The target was a lipoprotein from Hydrotalea.

Target sequence: MKAKILMIFCLTGLIAGCSKNKYTTQPQLSLKSVSRTVVAKGQTLSFNIEFTDKEGDVQDSMWIQKVSKVCPTSPIANFTINFQVPNFPSTKNLKGNFDINFINNVTGTGYYYITGCGNVPDTCYFRFVLKDLAGHTSDTLVSPNIVLLP

Starting nanobody (VHH), numbered sequentially along the chain: QVQLQESGGGLVQAGGSLRLSCAASEHKGEIVSVGWFRQAPGKEREFVAAIDLIFNSTYYADSVKGRFTISRDNAKRTQYLQMSSLKPEDTAVYYCAAQTDTKGTSYFVDLDYWGQGTQVTVSS

This is the structural model for those sequences.
């Protein structure tokens, strides 16, 4: 399946005057929003994730894991994927956002397809790790519980 | 390119134990998941166990949970399947599999590399 993660970058570059945004060499992630925590069939699930990095060299990969609490051995409901972070020029003390989009239980939409545990609701969560070009990895960001409806 | 070689299969009595090994060749790219699958005669290949090496998660099929243990020695590039309390229905060809970080796909459904398989036969 040629599924796309529709990732929209909004780069917020800072020219520091009175504001000191001194970030660490380990990339840092924070969850800014999630579109919804109960996702009906055909609805999107969107995560907005803020990142910071001192070197601005985050253009390696984002790793995403979905973990089901309901069907933990299902190979369809549980997965790990990566996607390449778009290649943009590095700048020091970089701050930006990822918009990561999934769609529940429908195919052919251009969004990355996810599904749950067949005919029952799937309570799940998502884990995120960002790897920069220097090999530094972020701490694991963990989403709230998400319920995928059949 | 990763080449995988299974070993340790054989004949064992029901209730017995067996340890399968799978060694990976020297390769380019980071291995990010490893797994074991099996195929009995006349049946489709089925998932047995996997390790996600990025998040350090292990997964088991319901039919083997509590009896089988997957593990990996990263320095040796070798994964193991420790099988205990074996039943005749565990008789199958067992395949190891691996995925490198050059794919953005699920480690259960779309693994890149497969071994040739090793026969496990459990007599009653």
């Amino acid at each position: 399946m040629k599924a796309k993660i529709l990732m929209i970058f909004c780069l917020t570059g800072l020219i520091a005057g009175c504001s000191k945004n001194k970030y660490t060499t380990q990339p840092q992630l924070s969850l800014k929003s999630v579109s919804r925590t109960v996702v009906a069939k055909g609805q999107t699930l969107s995560f907005n994730i803020e990142f910071t990095d001192k070197e601005g060299d985050v253009q390696d990969s984002m790793w995403i894991q979905k973990v089901s609490k309901v069907c933990p051995t299902s190979p369809i409901a549980n997965f790990t994927i990566n996607f390449q972070v778009p290649n943009f020029p590095s700048t020091k003390n970089l701050k930006g956002n990822f918009d990561i989009n999934f769609i529940n239980n429908v195919t052919g939409t251009g969004y990355y397809y996810i599904t749950g545990c067949g005919n029952v609701p799937d309570t799940c969560y998502f884990r995120f790790v960002l790897k920069d070009l220097a090999g530094h990895t972020s701490d694991t960001l963990v989403s709230p519980n998400i319920v995928l409806l059949p | 390119q990763v080449q995988l070689q299974e070993s340790g299969g054989g004949l064992v009595q029901a209730g017995g134990s067996l340890r399968l090994s799978c060694a990976a060749s020297e390769h380019k790219g980071e291995i990010v998941s490893v797994g074991w699958f099996r195929q009995a005669p006349g049946k489709e290949r089925e998932f047995v166990a996997a390790i996600d090496l990025i998040f350090n998660s292990t997964y088991y099929a319901d039919s083997v949970k509590g009896r089988f243990t997957i593990s990996r020695d990263n320095a040796k590039r070798t994964q193991y399947l420790q099988m205990s309390s074996l039943k005749p229905e565990d008789t199958a060809v067992y395949y190891c599999a691996a995925q490198t970080d050059t794919k953005g796909t699920s480690y259960f459904v779309d693994l890149d590399y497969w071994g040739q398989g090793t026969q496990v036969t459990v007599s009653s």

All structures and binding changes described here came from computational prediction, not from laboratory measurement.

The first variant, Phe108Asp in the binder's CDR3, had lower predicted affinity than the starting design. It exchanged an aromatic ring for a small acidic group, but neither sequence could be placed reliably on the target, so no contact explained the difference. The starting design remained the incumbent.

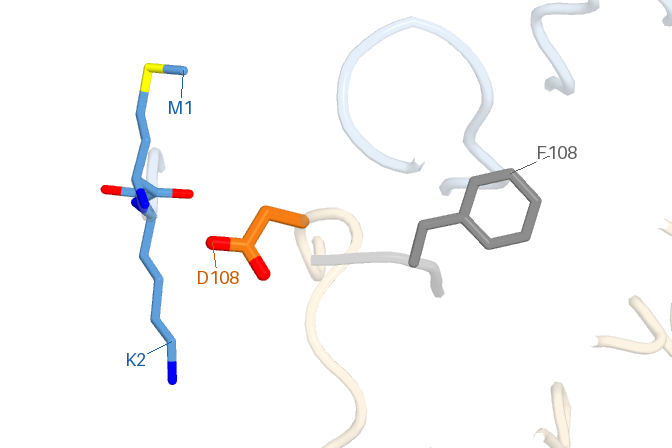
Phe108Asp with target Met1 and Lys2, shown with the old side chain in gray, the new one in orange and target residues in blue. The close-ups each come from a single predicted structure, whose polar contacts are dashed; the text follows the consensus of the predictions, so the two can differ.

Gln99Arg, near the start of CDR3, was predicted to boost binding and became the incumbent. The parent had no dependable binding geometry, and Arg99 formed no lasting contact with the target. Any benefit was probably indirect, perhaps through the shape of the loop.

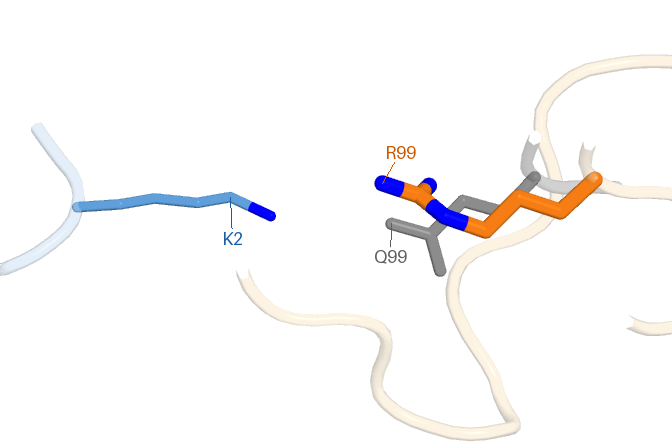
Gln99Arg with target Lys2.

With Thr102Arg, Lys103Glu and Thr105Trp together in CDR3, predicted affinity increased. Arg102 kept the hydrogen bond that threonine had made through its backbone to target Asn82. Lys103 had only grazed Asn82, whereas Glu103 rested against target Gln84. Thr105 had packed against target Phe79 and Ile81 and hydrogen-bonded to Tyr112, while Trp105 lay against Phe79 and Tyr112, a plausible setting for a large aromatic ring.

Elsewhere, binder Asp52 and Ser57 lost their hydrogen bonds to target Thr80 and Gln65, respectively, and binder Phe55 moved off Ile64. The gain could not be assigned to any one mutation, and all three were carried forward.

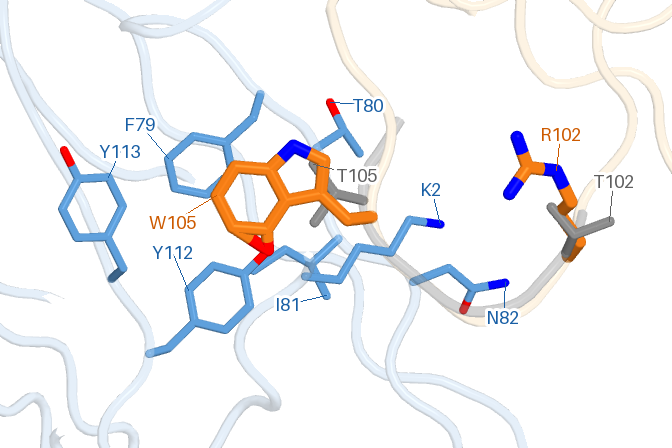
Thr105Trp and Thr102Arg with target residues including Phe79, Ile81, Asn82 and Tyr112.

Val109Arg, further along CDR3, made predicted binding much weaker. Val109 had no persistent contact with the target, yet with arginine there the complex could no longer be modelled with confidence. The contacts offered no explanation, and the incumbent stayed.

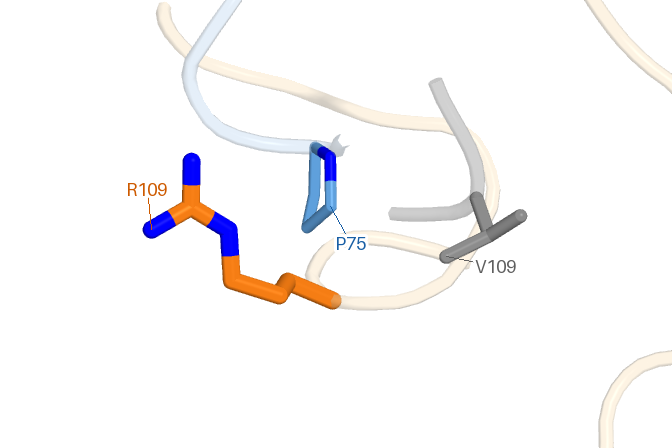
Val109Arg with target Pro75.

The next variant combined Tyr59Glu in CDR2 with Phe108Asn and Val109Arg in CDR3, and its predicted affinity was higher. Phe108 had leaned on target Thr73. Asn108 instead nestled against Gln65, Asn78 and Phe79, hydrogen-bonded to Gln65 and Thr80 and to the backbone of Lys66 and Thr80, and paired its own backbone with that of Asn78. A small neutral amide can both donate and accept hydrogen bonds, which likely suited this polar site. Glu59 gave up tyrosine's faint contact with Gln65, and the formerly uninvolved position 109 now brushed target Pro72 and Thr73.

Binder Phe55 also regained target Ile64 and added a backbone hydrogen bond to Thr140, and binder Asp101 bonded to Asn82. Binder Glu103 and Tyr107 lost their packing on Gln84 and Ile76, respectively. Asn108 was the likeliest contributor, though it was not tested alone, and the effect of Arg109 evidently depended on its surroundings. This variant became the incumbent.

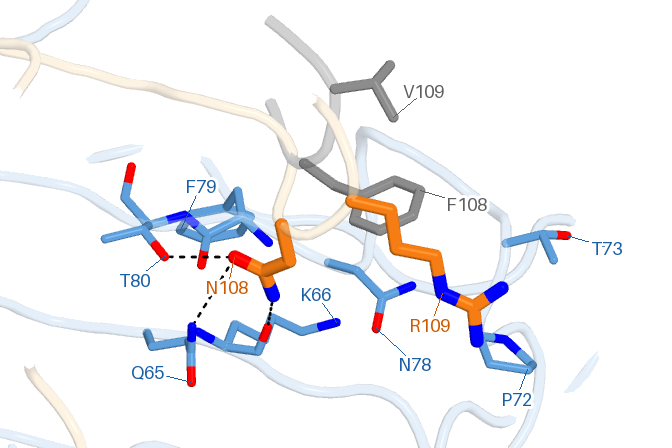
Phe108Asn and Val109Arg with target Gln65, Lys66, Pro72, Thr73, Asn78, Phe79 and Thr80.

Predicted affinity decreased sharply with Tyr107Gly in CDR3. The tyrosine had packed against target Pro75 and Asn78 and hydrogen-bonded to the backbone of Thr73. Glycine removed both ring and hydroxyl and may have loosened the loop. No reliable complex emerged, and Tyr107 was kept.

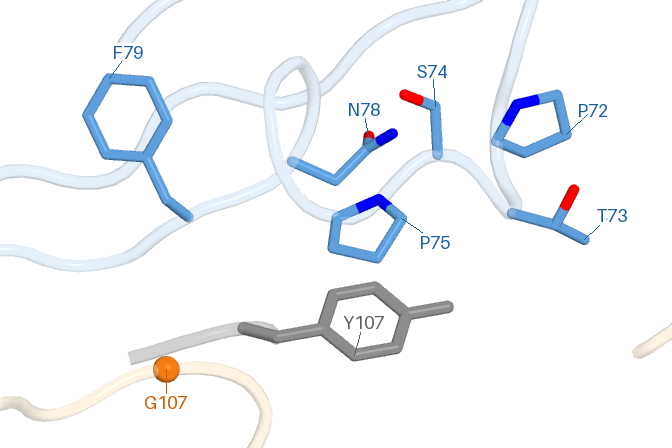
Tyr107Gly with target residues including Thr73, Pro75 and Asn78.

Phe55Tyr and Ser57Gln in CDR2, together with Asp101Tyr in CDR3, were predicted to diminish binding greatly. Phe55 had been tucked among target Trp63, Ile64, Gln65, Thr80, Arg127, Phe128 and Val129, with its backbone bonded to Thr140. Ser57 had hydrogen-bonded to target Arg127, and Asp101 had touched Trp63 and bonded to Asn82. All three replacements were larger and may have crowded the interface, but the variant's placement was too uncertain to tell. It was discarded.

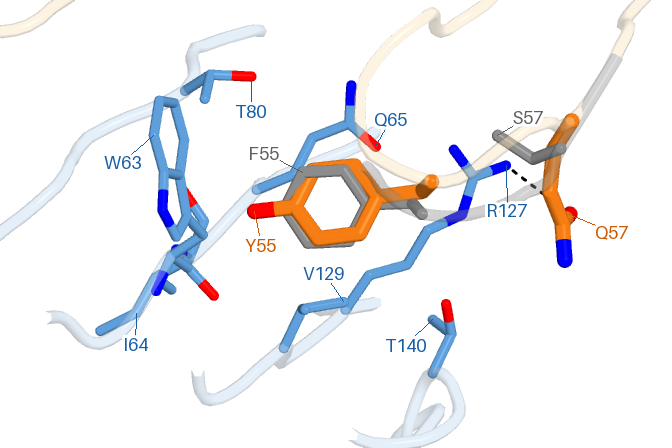
Phe55Tyr and Ser57Gln with target residues including Trp63, Gln65, Arg127 and Val129.

For Glu30Lys in CDR1, Asp52Thr in CDR2 and Arg109Ser in CDR3, predicted binding was far weaker. Glu30 had formed a salt bridge with target Lys131, so the charge reversal could have turned attraction into repulsion. Asp52 had hydrogen-bonded to target Gln65, while Arg109 had only skimmed Pro72 and Thr73. The variant had no trustworthy fit that might separate these effects, and the incumbent was unchanged.

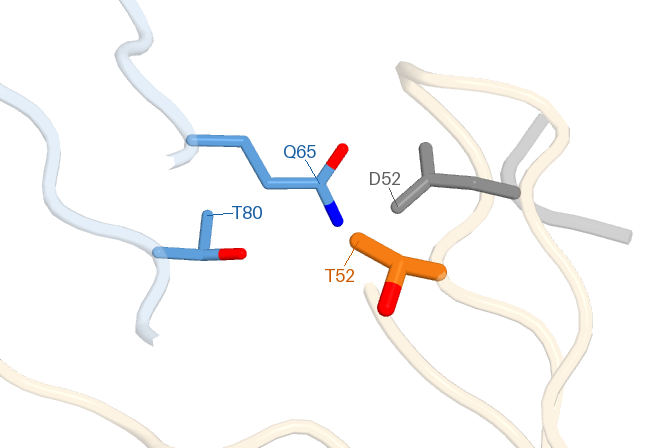
Asp52Thr with target Gln65 and Thr80.

Combining Glu30Asp in CDR1, Phe55Leu in CDR2 and Arg102Gly in CDR3 lowered predicted affinity steeply. Aspartate kept the negative charge but had less reach toward target Lys131, and leucine lacked the ring that had lain among Trp63, Arg127 and Val129. Glycine could in principle keep the backbone bond to target Asn82, but would make the loop more flexible. Any of these might have left the complex unresolved, and none was adopted.

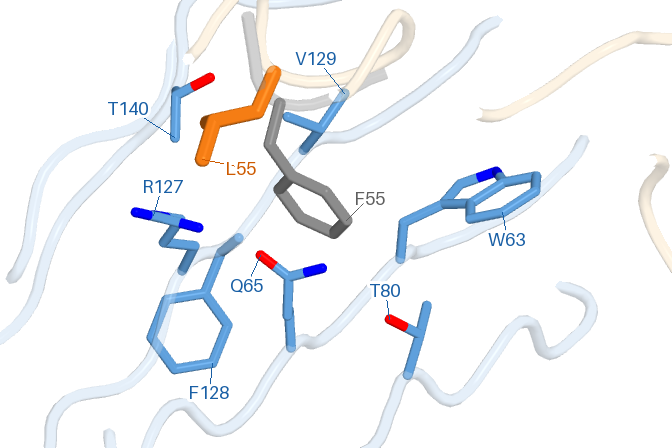
Phe55Leu with target residues including Trp63, Arg127, Phe128 and Val129.

Phe55Val in CDR2, with Gly104Thr and Trp105Ile in CDR3, also brought a large decrease in predicted affinity. Gly104 had paired backbone to backbone with target Asn82, a close approach that a branched side chain might hinder. Trp105 had rested on target Phe79, and both it and Phe55 gave way to smaller aliphatic residues that would probably cover less surface. No convincing binding mode remained, so the incumbent stood.

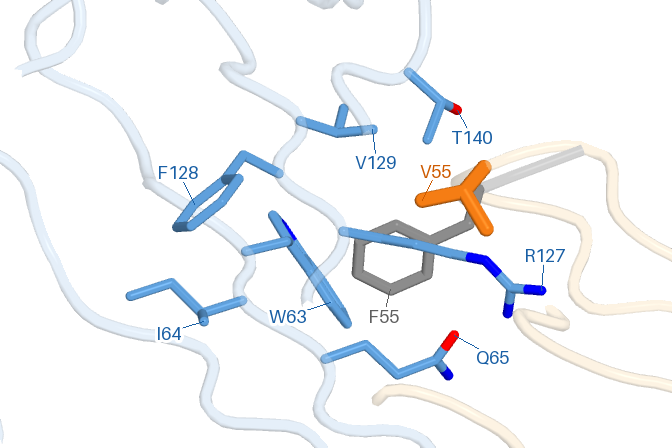
Phe55Val with target residues including Trp63, Ile64, Arg127 and Val129.

Tyr107Leu alone, in CDR3, gave weaker predicted binding and was not kept. The nanobody took up a different position, with Leu107 against target Tyr113 in place of tyrosine's contacts with Thr73, Pro75 and Asn78. Taken with the glycine variant, this suggested that hydrophobic bulk was not enough, and that the ring, the hydroxyl or both helped anchor the loop.

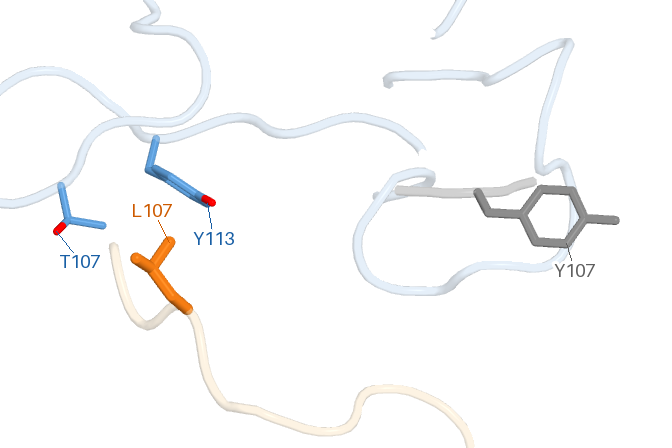
Tyr107Leu with target Thr107 and Tyr113.

On its own, Phe55Leu in CDR2 was predicted to diminish binding severely. The contacts of phenylalanine across target Trp63 to Gln65 and Arg127 to Val129 gave way to an uncertain complex. Leucine is also hydrophobic, so the site seemed to need the ring's flat shape or size. This mutation alone could have accounted for the loss in the earlier combination containing it. Phe55 stayed.

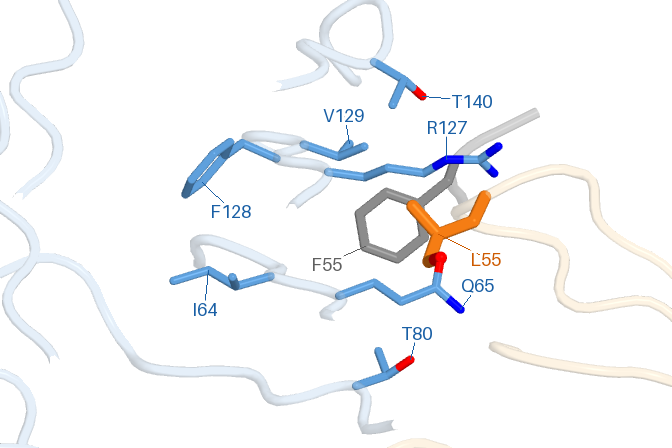
Phe55Leu with target residues including Ile64, Gln65, Arg127 and Val129.

Predicted affinity was much lower with Phe55Trp in CDR2 plus Asp101Lys and Ser106Leu in CDR3. Tryptophan may have been too large for the space that phenylalanine filled. Asp101 had contacted target Trp63 and Asn82, and Ser106 had paired its backbone with target Thr80, where leucine's bulk might interfere. With no dependable structure, the cause could not be pinned down, and the set was dropped.

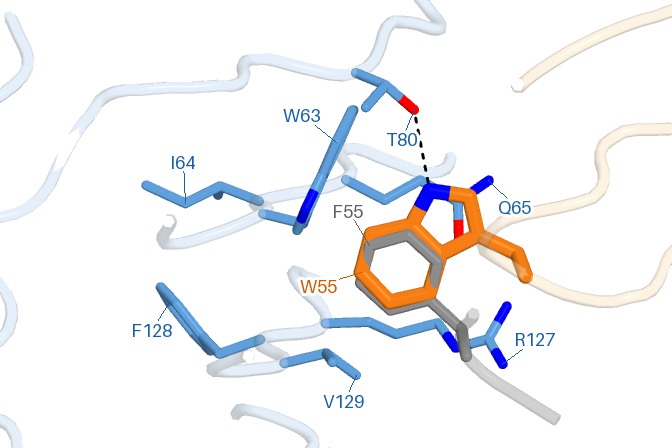
Phe55Trp with target residues including Trp63, Gln65, Thr80 and Arg127.

Ile54Leu and Phe55Glu in CDR2, joined by Gly104Leu in CDR3, made predicted binding considerably weaker. Ile54 had packed on target Trp63 and Val129, alongside Phe55. The mutations reshaped that hydrophobic pair, put a charge into it and added bulk at the backbone pairing with target Asn82. Each was a plausible liability, but the variant could not be positioned reliably and the incumbent was retained.

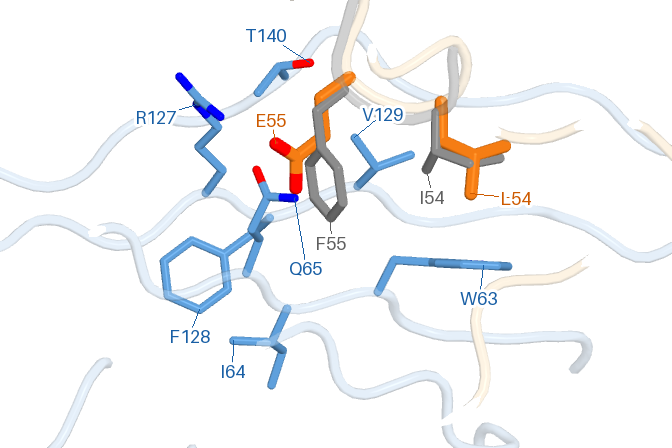
Phe55Glu and Ile54Leu with target residues including Trp63, Arg127 and Val129.

With Val32Phe in CDR1 and Asn108His in CDR3, predicted affinity decreased markedly. Val32 had sat against target Trp63, and Asn108 had made its hydrogen-bond network around Gln65, Lys66, Asn78 and Thr80. Rings at these positions may have been too bulky, and histidine would present its polar atoms differently. No credible complex was obtained, and neither mutation was kept.

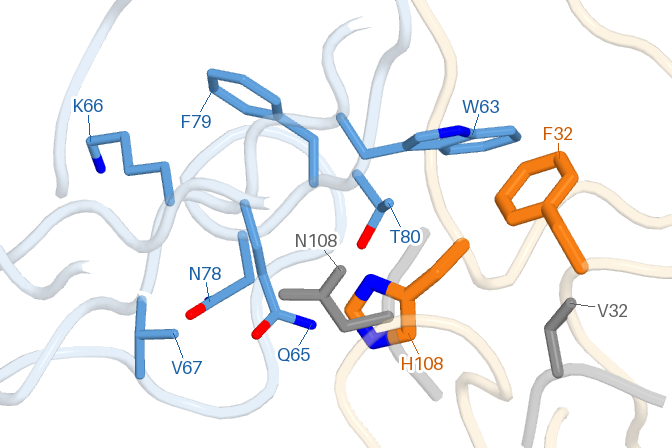
Asn108His and Val32Phe with target residues including Trp63, Gln65, Asn78 and Thr80.

Val32Thr in CDR1 increased predicted affinity and became the incumbent. Threonine has nearly the shape of valine, with a hydroxyl replacing a methyl group, and it packed on target Trp63 just as valine had. The unchanged contact did not account for the gain.

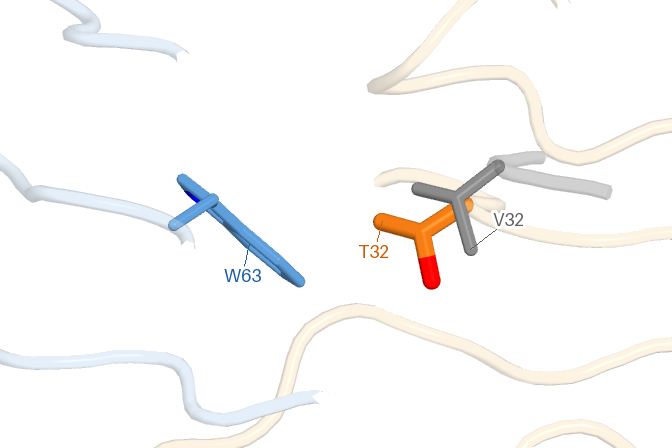
Val32Thr with target Trp63.

Asp101Lys and Leu111Met, both in CDR3, were together predicted to boost binding. In the incumbent, Asp101 had packed on target Trp63, hydrogen-bonded to Asn82 and formed a salt bridge with Lys131. Lys101 kept only the Trp63 contact, which its long aliphatic stem could suit. Neither residue at position 111 engaged the target consistently, but binder Trp105 gained packing on target Pro75 and Ile81, which may have outweighed the lost polar bonds. Both mutations were kept, with their separate effects unknown. Lys101 was evidently acceptable here, despite its presence in an earlier discarded combination.

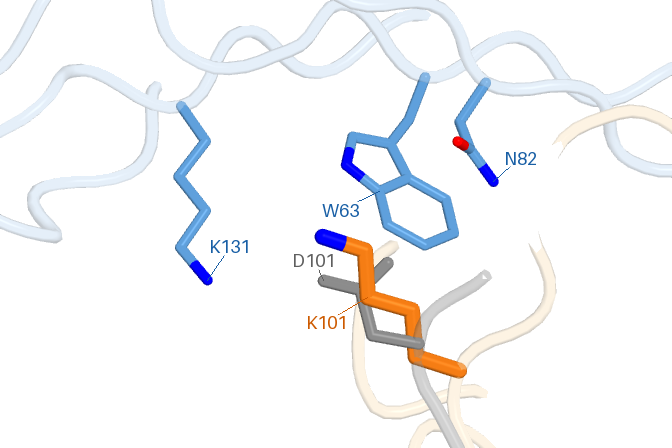
Asp101Lys with target Trp63, Asn82 and Lys131.

This variant was the best design overall, with a confidently modelled interface and far higher predicted affinity than the start. It carried Val32Thr, Tyr59Glu, Gln99Arg, Asp101Lys, Thr102Arg, Lys103Glu, Thr105Trp, Phe108Asn, Val109Arg and Leu111Met.

Final sequence: QVQLQESGGGLVQAGGSLRLSCAASEHKGEITSVGWFRQAPGKEREFVAAIDLIFNSTEYADSVKGRFTISRDNAKRTQYLQMSSLKPEDTAVYYCAARTKREGWSYNRDMDYWGQGTQVTVSS

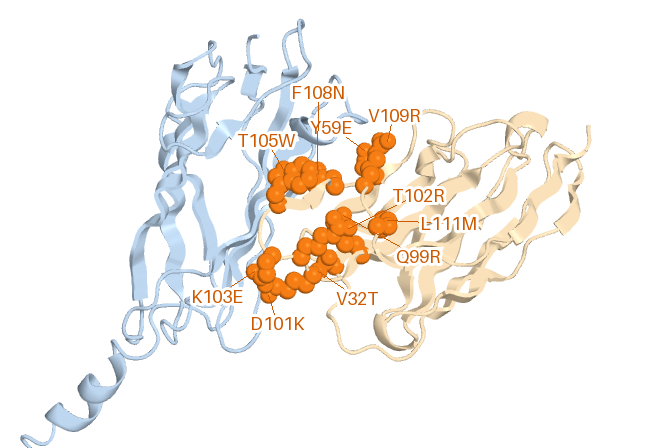
The final complex, with the target in pale blue, the binder in pale orange and side chains that differ from the start as orange spheres.

For this target, the predictions favored a hydrophobic CDR2 anchor beside a CDR3 that ran along a target strand. In CDR2, that meant phenylalanine at binder position 55, among target Trp63 to Gln65 and Arg127 to Val129, with Ile54 next to it. In CDR3, binder Arg102, Gly104, Ser106 and Asn108 made backbone hydrogen bonds along target Asn78 to Asn82. The preferred side chains there were tryptophan at 105 against target Pro75, Phe79 and Ile81, tyrosine at 107 by Thr73 and Pro75, and a small neutral amide at 108 by Gln65 and Thr80. Around this core, the best model had a compact threonine at 32, lysine at 101 against target Trp63, Glu30 paired with target Lys131, and Asp52 and Ser57 bonded to target Gln65 and Arg127, respectively.

The changes most clearly disfavored were removing the ring at binder position 55 or 107, and introducing Arg109 without its accompanying mutations. Other replacements at 55, added bulk at 32, 104, 106 or 108, and charge reversal at 30 also looked unfavorable, though each was tried only in combination.